The target was the DUF3795 domain-containing protein from an unclassified Butyrivibrio.

Target sequence: MPFSRHWIMHIEAMRRIKNKLCKIARKGVDPVAYCGFSCNHCFLSEWCGSCRTKHNVCSFATCAEDRICPNVRCCKEKDLDGCYECDELENCNKGFYIPSNDGANAAKGQALYIRKYGKKEFLKVHDRLHEKYDFQKTQEVLGQDYKEGLRILEESYME

Starting binder sequence: FKELEEAAKNAHKLSDKEKTKALKQAQEFQHKTLKKIVKAEGFDKGESIFVNMSKANKILVKL

Here is the predicted structure of the unmutated complex.
């Protein structure tokens, strides 16, 4: 580990502090992110205030130099509820959709599912998948190829 | 830390503006921590910083 004991103690303390603040901020807030991710099962839940809160503090935005998630910025500029309403979704490589890992591909497939079937149906299917798979496995299953991820979500709906 | 810890204790009573301030301060600590992880892990510098910071988040949650 690159951190001193002192720095590790600060990380642990900040995790506890941020978890409390983030849980309160997310209470009653739409769990479906602009990019199609579900905050209900996210591995960053202890560190994430969600992009749907009025505070606009999301762990993905935290990665950006200007602390603004490109997907959120784009949706607000286009007056969209989320990337799932965008006609350019399939070909989009902005922000979280930069094809860099299973999470990015999984999010796009999820956004395509939401576009076809709505957020309510997506949450049901996604919760069902998380009865079988933890977050990492779900990213692996849905994230190999976004079209395959979409197909898997559709098959899970049939159950 | 003292200010953030006090905010966390009283989080349910904070105004929206106070919640935003506390969450933004905590976000800055997370960003700094992610940057230290990126530097220490030696991720591919040819990769975008956004991607490398996202990889660092996976490490952070395991700490």
């Amino acid at each position: 580990m690159p951190f001193s004991r002192h720095w590790i103690m600060h990380i642990e303390a900040m995790r506890r502090i941020k978890n409390k603040l983030c849980k309160i901020a997310r209470k009653g807030v739409d769990p479906v992110a602009y990019c199609g991710f579900s905050c209900n099962h996210c591995f960053l839940s202890e560190w994430c205030g969600s992009c749907r809160t009025k505070h606009n503090v999301c762990s993905f935005a935290t990665c950006a130099e200007d602390r603004i998630c490109p997907n959120v910025r784009c949706c607000k500029e286009k007056d969209l509820d989320g990337c799932y309403e965008c006609d350019e979704l399939e070909n989009c490589n902005k922000g979280f959709y930069i094809p860099s890992n299973d999470g990015a591909n999984a999010a796009k497939g999820q956004a395509l599912y939401i576009r076809k079937y709505g957020k309510k149906e997506f949450l049901k299917v996604h919760d069902r998948l998380h009865e079988k798979y933890d977050f990492q496995k779900t990213q692996e299953v849905l994230g190999q190829d976004y079209k395959e991820g979409l197909r898997i979500l559709e098959e899970s709906y049939m159950e | 830390f003292k200010e953030l810890e006090e905010a966390a204790k009283n989080a349910h009573k904070l105004s929206d503006k106070e919640k935003t301030k506390a969450l933004k301060q905590a976000q800055e600590f997370q960003h700094k921590t992610l940057k230290k992880i990126v530097k220490a892990e030696g991720f591919d510098k040819g990769e975008s910083i956004f991607v490398n910071m996202s990889k660092a988040n996976k490490i952070l949650v395991k700490l």

Every structure and every effect on binding described here came from computation, and none was measured in an experiment.

The Q27R+F50Y variant was predicted to perform on par with the incumbent, the best design so far, which at this point was the starting binder. On binder helix 2, R27 gave up a hydrogen bond to target T62 for one to the backbone of target N56, but brought its positive charge close to target R67. On helix 3, Y50 still lay against target F60 and P70. These gains and losses may have cancelled, and neither swap was kept.

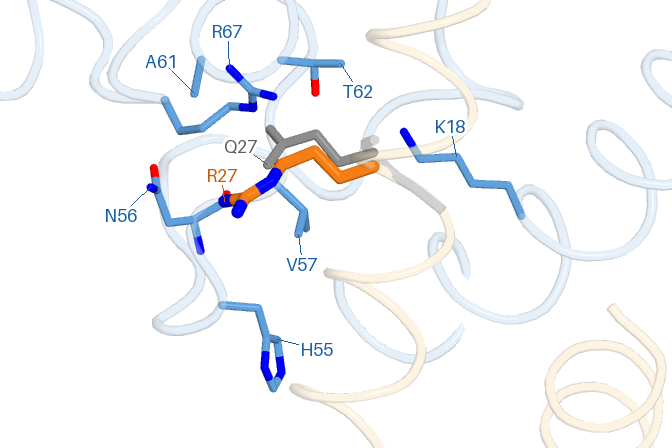
Q27R beside target N56, V57, T62 and R67, with the old side chain gray, the new one orange and target residues blue. Each close-up shows one of several predicted models, with close polar atoms joined by dashes; some don't hold up in repeat predictions, and the text doesn't count them.

With T33W+M53L, the binder likely ranked below the incumbent. Binder W33 left target F3 and spread over target W7, H10, I11 and M14, the patch already occupied by binder F29, which lost its contact with target W7. The bulky ring may have crowded its neighbor, though M53L, which preserved packing against target C63, could also have contributed.

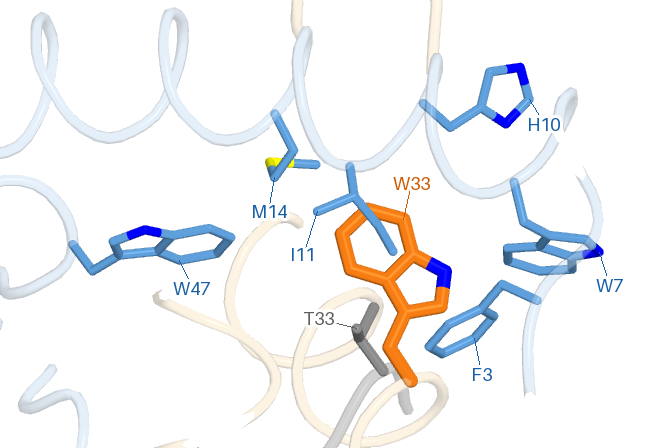
T33W among target F3, W7, H10, I11 and M14.

Carrying K36H+F50D, the binder was expected to attach about as firmly as the incumbent. Binder H36 kept target F3 but lost target W7, while D50 only grazed the site where phenylalanine had met target F60, A64 and P70. Replacing a well-packed ring with a charge would usually be costly, and the contacts did not explain the tolerance.

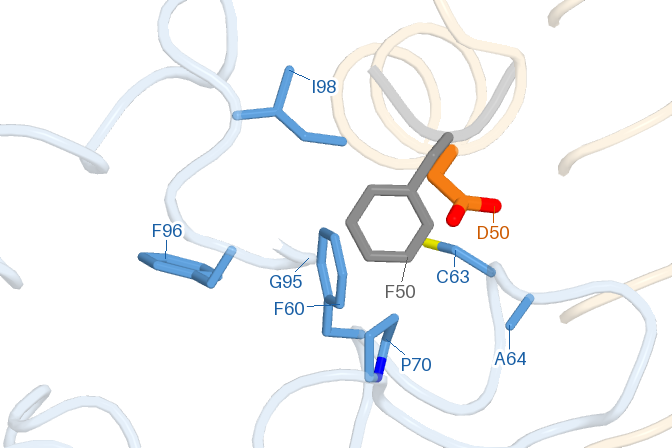
F50D near target F60, C63, A64 and P70.

L23M+T33I, placed in the incumbent, left predicted binding about where it was. The flexible methionine retained target L21, H55 and V57 and also reached C22 and A25. Binder I33 added target W7 to its contacts with F3 and I11, apparently fitting more easily than tryptophan had. Binder V61, however, lost its backbone hydrogen bond to target R15, and the incumbent stayed.

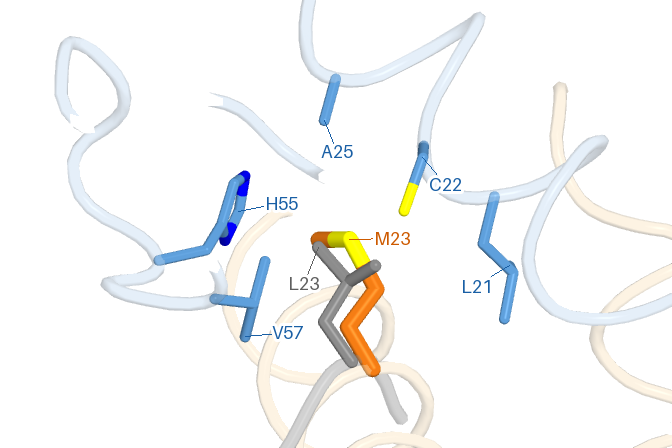
L23M among target L21, C22, A25, H55 and V57.

With Q25K+N57Q introduced, modelled affinity held roughly steady. Binder position 25 had no lasting target contact in either form. The longer amide of binder Q57 preserved the hydrogen bond to the backbone of target S59 and added packing against target C63, so it seemed to do much the same job as asparagine.

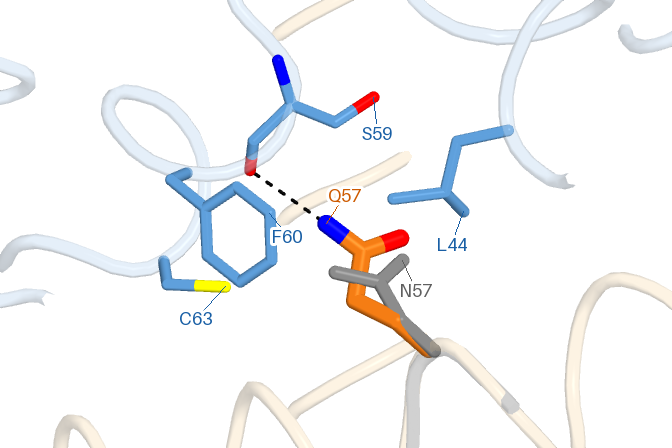
N57Q beside target L44, S59 and C63.

Against the target, the L23N+K58I variant was computed to do about as well as the incumbent. Binder N23 lost target H55 but still touched L21 and V57, suggesting that a polar residue of similar size could stand in for leucine. Binder I58 rested on target F43, as the lysine had.

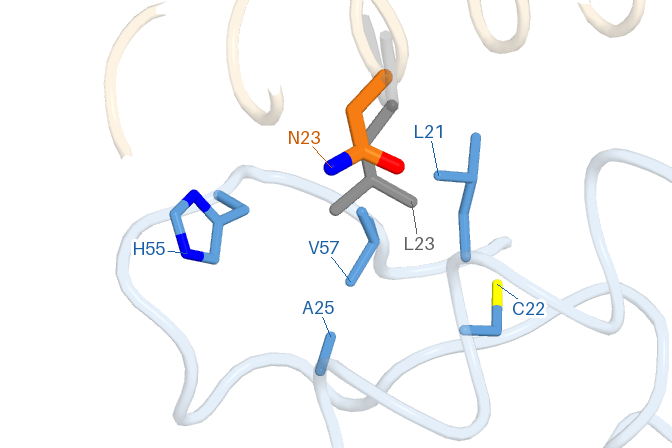
L23N near target L21, H55 and V57.

The binder with L23A+F29Y+Q30R likely ranked below the incumbent, and its placement on the target was too uncertain to read new contacts. Binder L23 and F29 had covered hydrophobic patches, while Q30 had hydrogen-bonded to target K18 and S59. Arginine there could have been repelled by target K18, but the truncation at 23 or the added hydroxyl at 29 might equally have mattered.

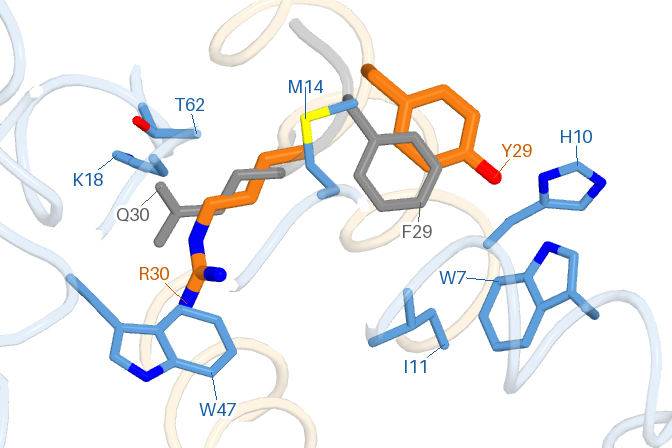
Q30R and F29Y with target W7, H10, I11, M14, K18, W47 and T62.

Carrying E28R+L63M, the binder was predicted to hold on with much the same firmness. Binder position 28 lost its salt bridge to target R67, and binder H31 lost its hydrogen bond to that arginine. The terminal methionine covered target M1 and F3 as leucine had. The salt bridge thus looked dispensable, although a new hydrogen bond from binder T33 to target W7 may have compensated.

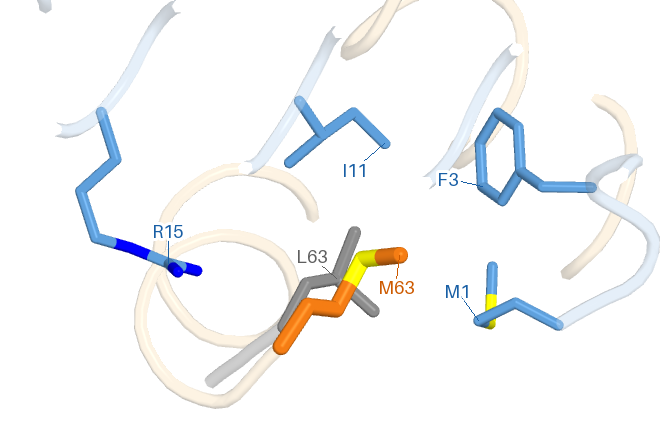
L63M beside target M1 and F3.

H31L+V61A shifted predicted binding unfavorably and left no reliable model of the complex. Binder H31 had hydrogen-bonded to target R67 and the backbone of target T62, which a leucine side chain could not do. Binder V61 had packed against target F43 and L44, where alanine offered less surface. Either loss could have been responsible.

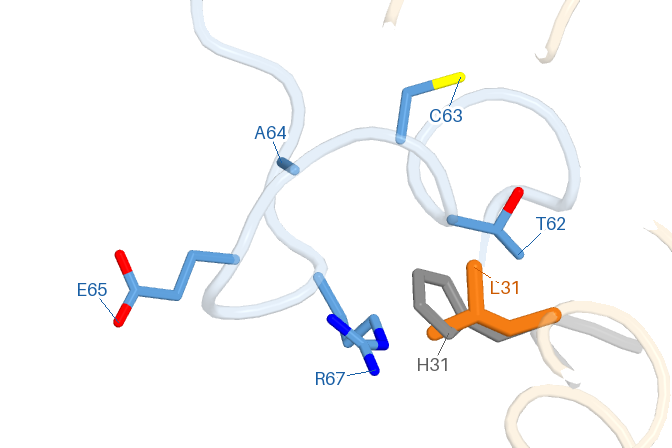
H31L near target T62 and R67.

With A7W+K19L introduced, predicted affinity rose, and this variant became the incumbent. On helix 1, binder position 7 only brushed target L21 both before and after. Binder K19 had scarcely reached target I24 and H55, whereas L19 settled against L21, A25 and H55. A nonpolar side chain on this largely hydrophobic patch was the more plausible source of the gain, though neither swap was tried alone.

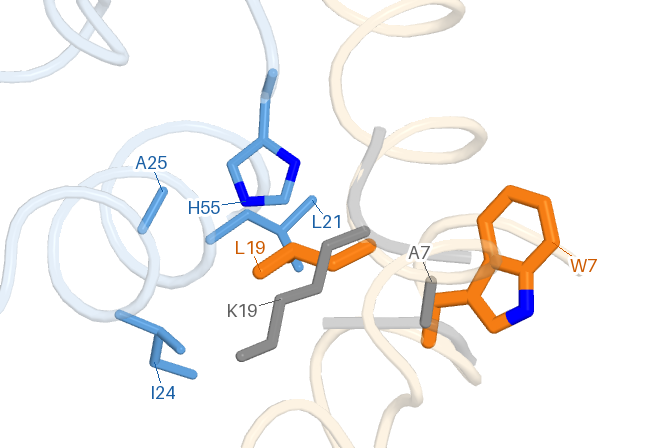
K19L and A7W beside target L21, I24, A25 and H55.

The Q27H+K36E+S48D variant performed on par with the new incumbent in the prediction. Binder H27 exchanged the hydrogen bond to target T62 for one to target K18 while remaining against V57, T62 and R67. Binder E36 kept target F3 but lost target W7, and D48, in a loop, drew closer to target I98. None of these swaps was carried into the next variant.

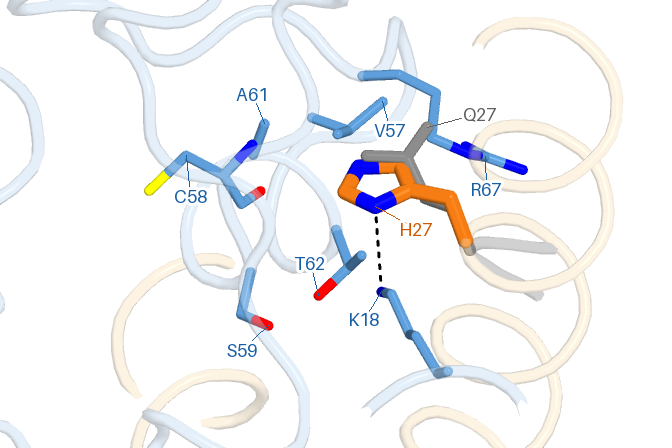
Q27H among target K18, V57, T62 and R67.

With K36R+V51T, the binder likely ranked alongside the incumbent. Binder R36 lay against target F3 and W7 just as lysine had. The hydroxyl of binder T51 formed a hydrogen bond to target S100, but packing against target I98 was lost, apparently an even trade on this partly polar loop.

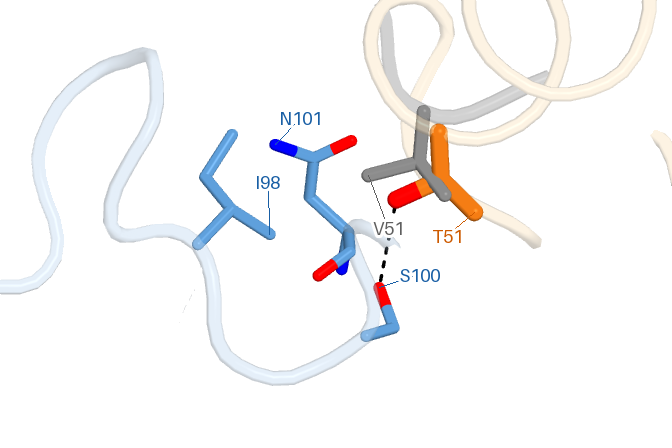
V51T beside target I98, S100 and N101.

Carrying F1M+Q27N+E41V, the binder was expected to attach more firmly, and it took over as the incumbent. Binder N27 hydrogen-bonded to target K18 and the backbone of target C58, keeping contact with T62 while withdrawing from V57 and R67. Since histidine had also reached target K18 with no net gain, the short amide's backbone bond may have been what mattered. That remained an inference, because binder M1 also dropped target H10 while keeping M14, and V41 could have acted without any lasting target contact.

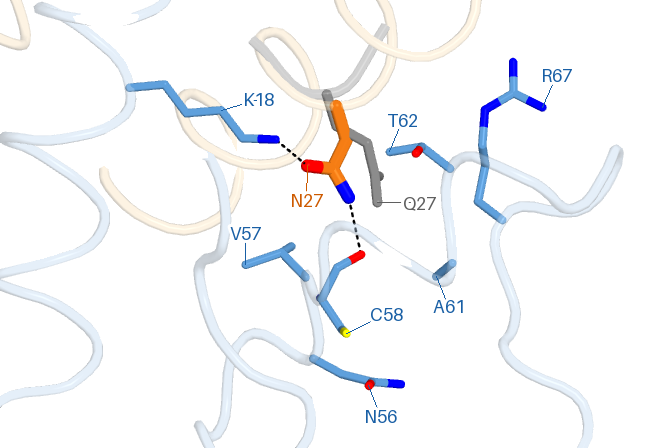
Q27N among target K18, V57, C58, T62 and R67.

L4R+I37V, placed in this incumbent, weakened modelled binding. Binder R4 touched target M14 and I17, and V37 still met target F3. Elsewhere on the binder, M1 lost target M14 and A8 lost its backbone hydrogen bond to target K20, although other contacts appeared. A charge on a hydrophobic patch may have unsettled helix 1, or the smaller valine may have packed less snugly.

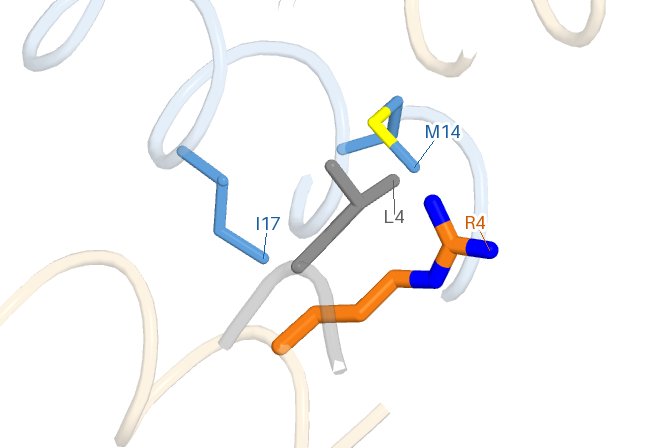
L4R beside target M14 and I17.

With A26D+H31E+L34Y introduced, predicted affinity fell sharply, and no binding arrangement could be trusted. Binder A26 had sat against target K18, L34 against target T62, and H31 had hydrogen-bonded to target T62 and R67. The new acids might have seemed good partners for target K18 and R67, but burying them could have been costly, and target E65 lay close to position 31. The larger tyrosine was another suspect.

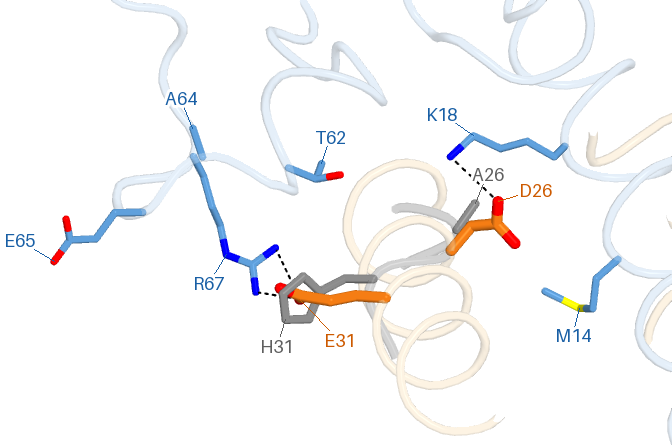
H31E and A26D near target K18, T62, E65 and R67.

Against the target, the K58D+L63A variant was computed to perform worse than the incumbent. By this stage binder K58 formed a salt bridge with target D102 and packed on target F43. Aspartate lost both and faced D102 with a like charge, while binder A63 gave up the leucine's faint contacts. Because isoleucine at 58 had been tolerated earlier, repulsion or lost packing seemed a likelier cause than the missing salt bridge alone.

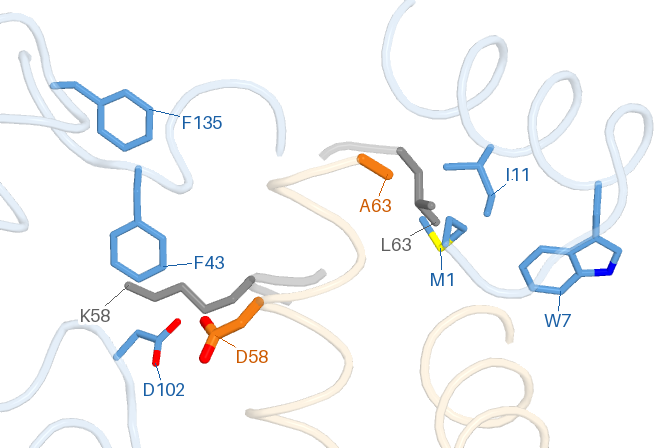
K58D and L63A with target W7, I11, F43 and D102.

With K24N+E47G, the binder likely ranked level with the incumbent, which was retained. Binder position 24 only skimmed target V57 in either form. Glycine in the binder's loop removed the hydrogen bond from E47 to target S100, and binder N27 lost its bond to the backbone of target C58. Neither bond therefore appeared essential, which cast some doubt on the explanation offered for Q27N.

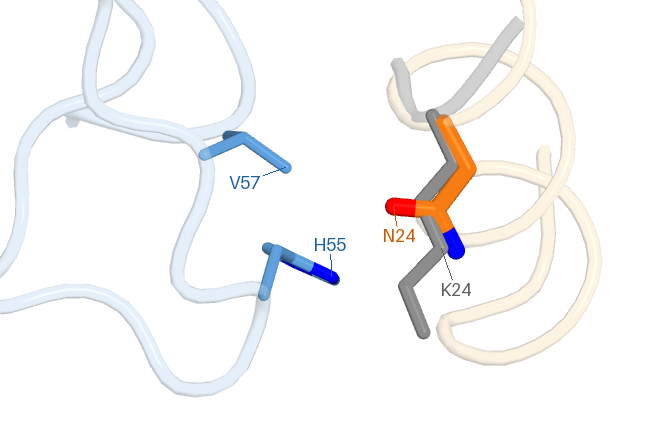
K24N near target H55 and V57.

Carrying E5Q+K36E, the binder was predicted to attach more firmly, and both swaps were kept. Binder Q5 rested on target I17 as glutamate had, now without a charge. Binder E36 went from packing against target W7 to hydrogen-bonding with it, plausibly through the indole NH. Meanwhile binder V41 and I59 gained target F3, and L63 gained target W7. K36E had appeared earlier without that hydrogen bond or a net gain, so any benefit probably depended on the surrounding swaps.

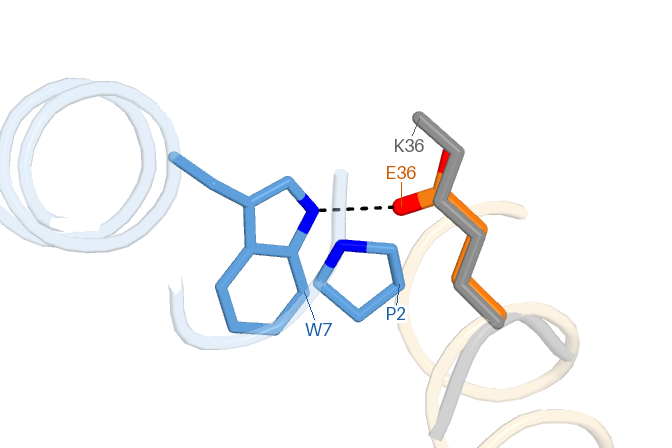
K36E beside target P2 and W7.

That variant was the best overall. It combined F1M+E5Q+A7W+K19L+Q27N+K36E+E41V, had a confidently modelled interface, and was predicted to bind far better than the starting design.

Final binder sequence: MKELQEWAKNAHKLSDKELTKALKQANEFQHKTLKEIVKAVGFDKGESIFVNMSKANKILVKL

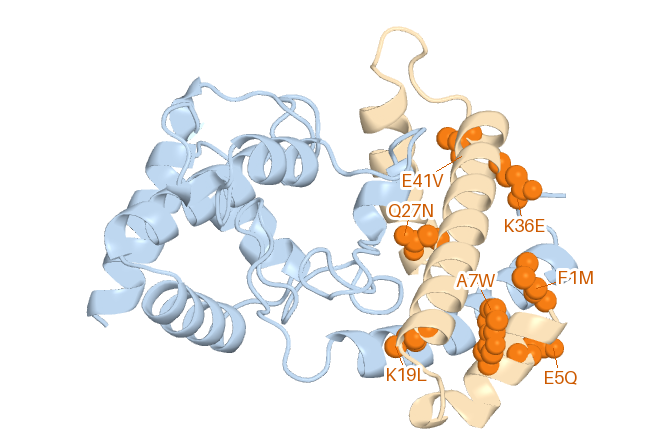
The final complex, with the target pale blue, the binder pale orange and side chains that differ from the start shown as orange spheres.

Taken together, the predictions favored a binder whose helix 2 laid a polar center between hydrophobic patches. In that center, binder N27, Q30 and H31 supplied hydrogen bonds to target K18, C58, S59, T62 and R67, with a small alanine at 26. Both variants that replaced H31, and the one that replaced Q30, fared worse and lost a dependable binding arrangement, though each carried other swaps too.

On one side, the models favored leucines at binder 19 and 23 against target L21 and H55, with methionine or asparagine tolerated at 23. On the other, they favored F29, a modest side chain at 33, I37 and a hydrogen-bond acceptor at 36 around target F3, W7, I11 and M14. Binder L4 and V61 added nonpolar cover for target M14 and for F43 and L44, respectively. Binder positions 24, 25, 28, 47 and 51 were forgiving, as was 50 despite its extensive packing.

The changes to avoid, each seen only in combination, were a bulky ring at binder 33 or 34, arginine at 4 or 30, an acid at 26, 31 or 58, leucine at 31, and trimming the hydrophobic side chains at 23, 37, 61 or 63.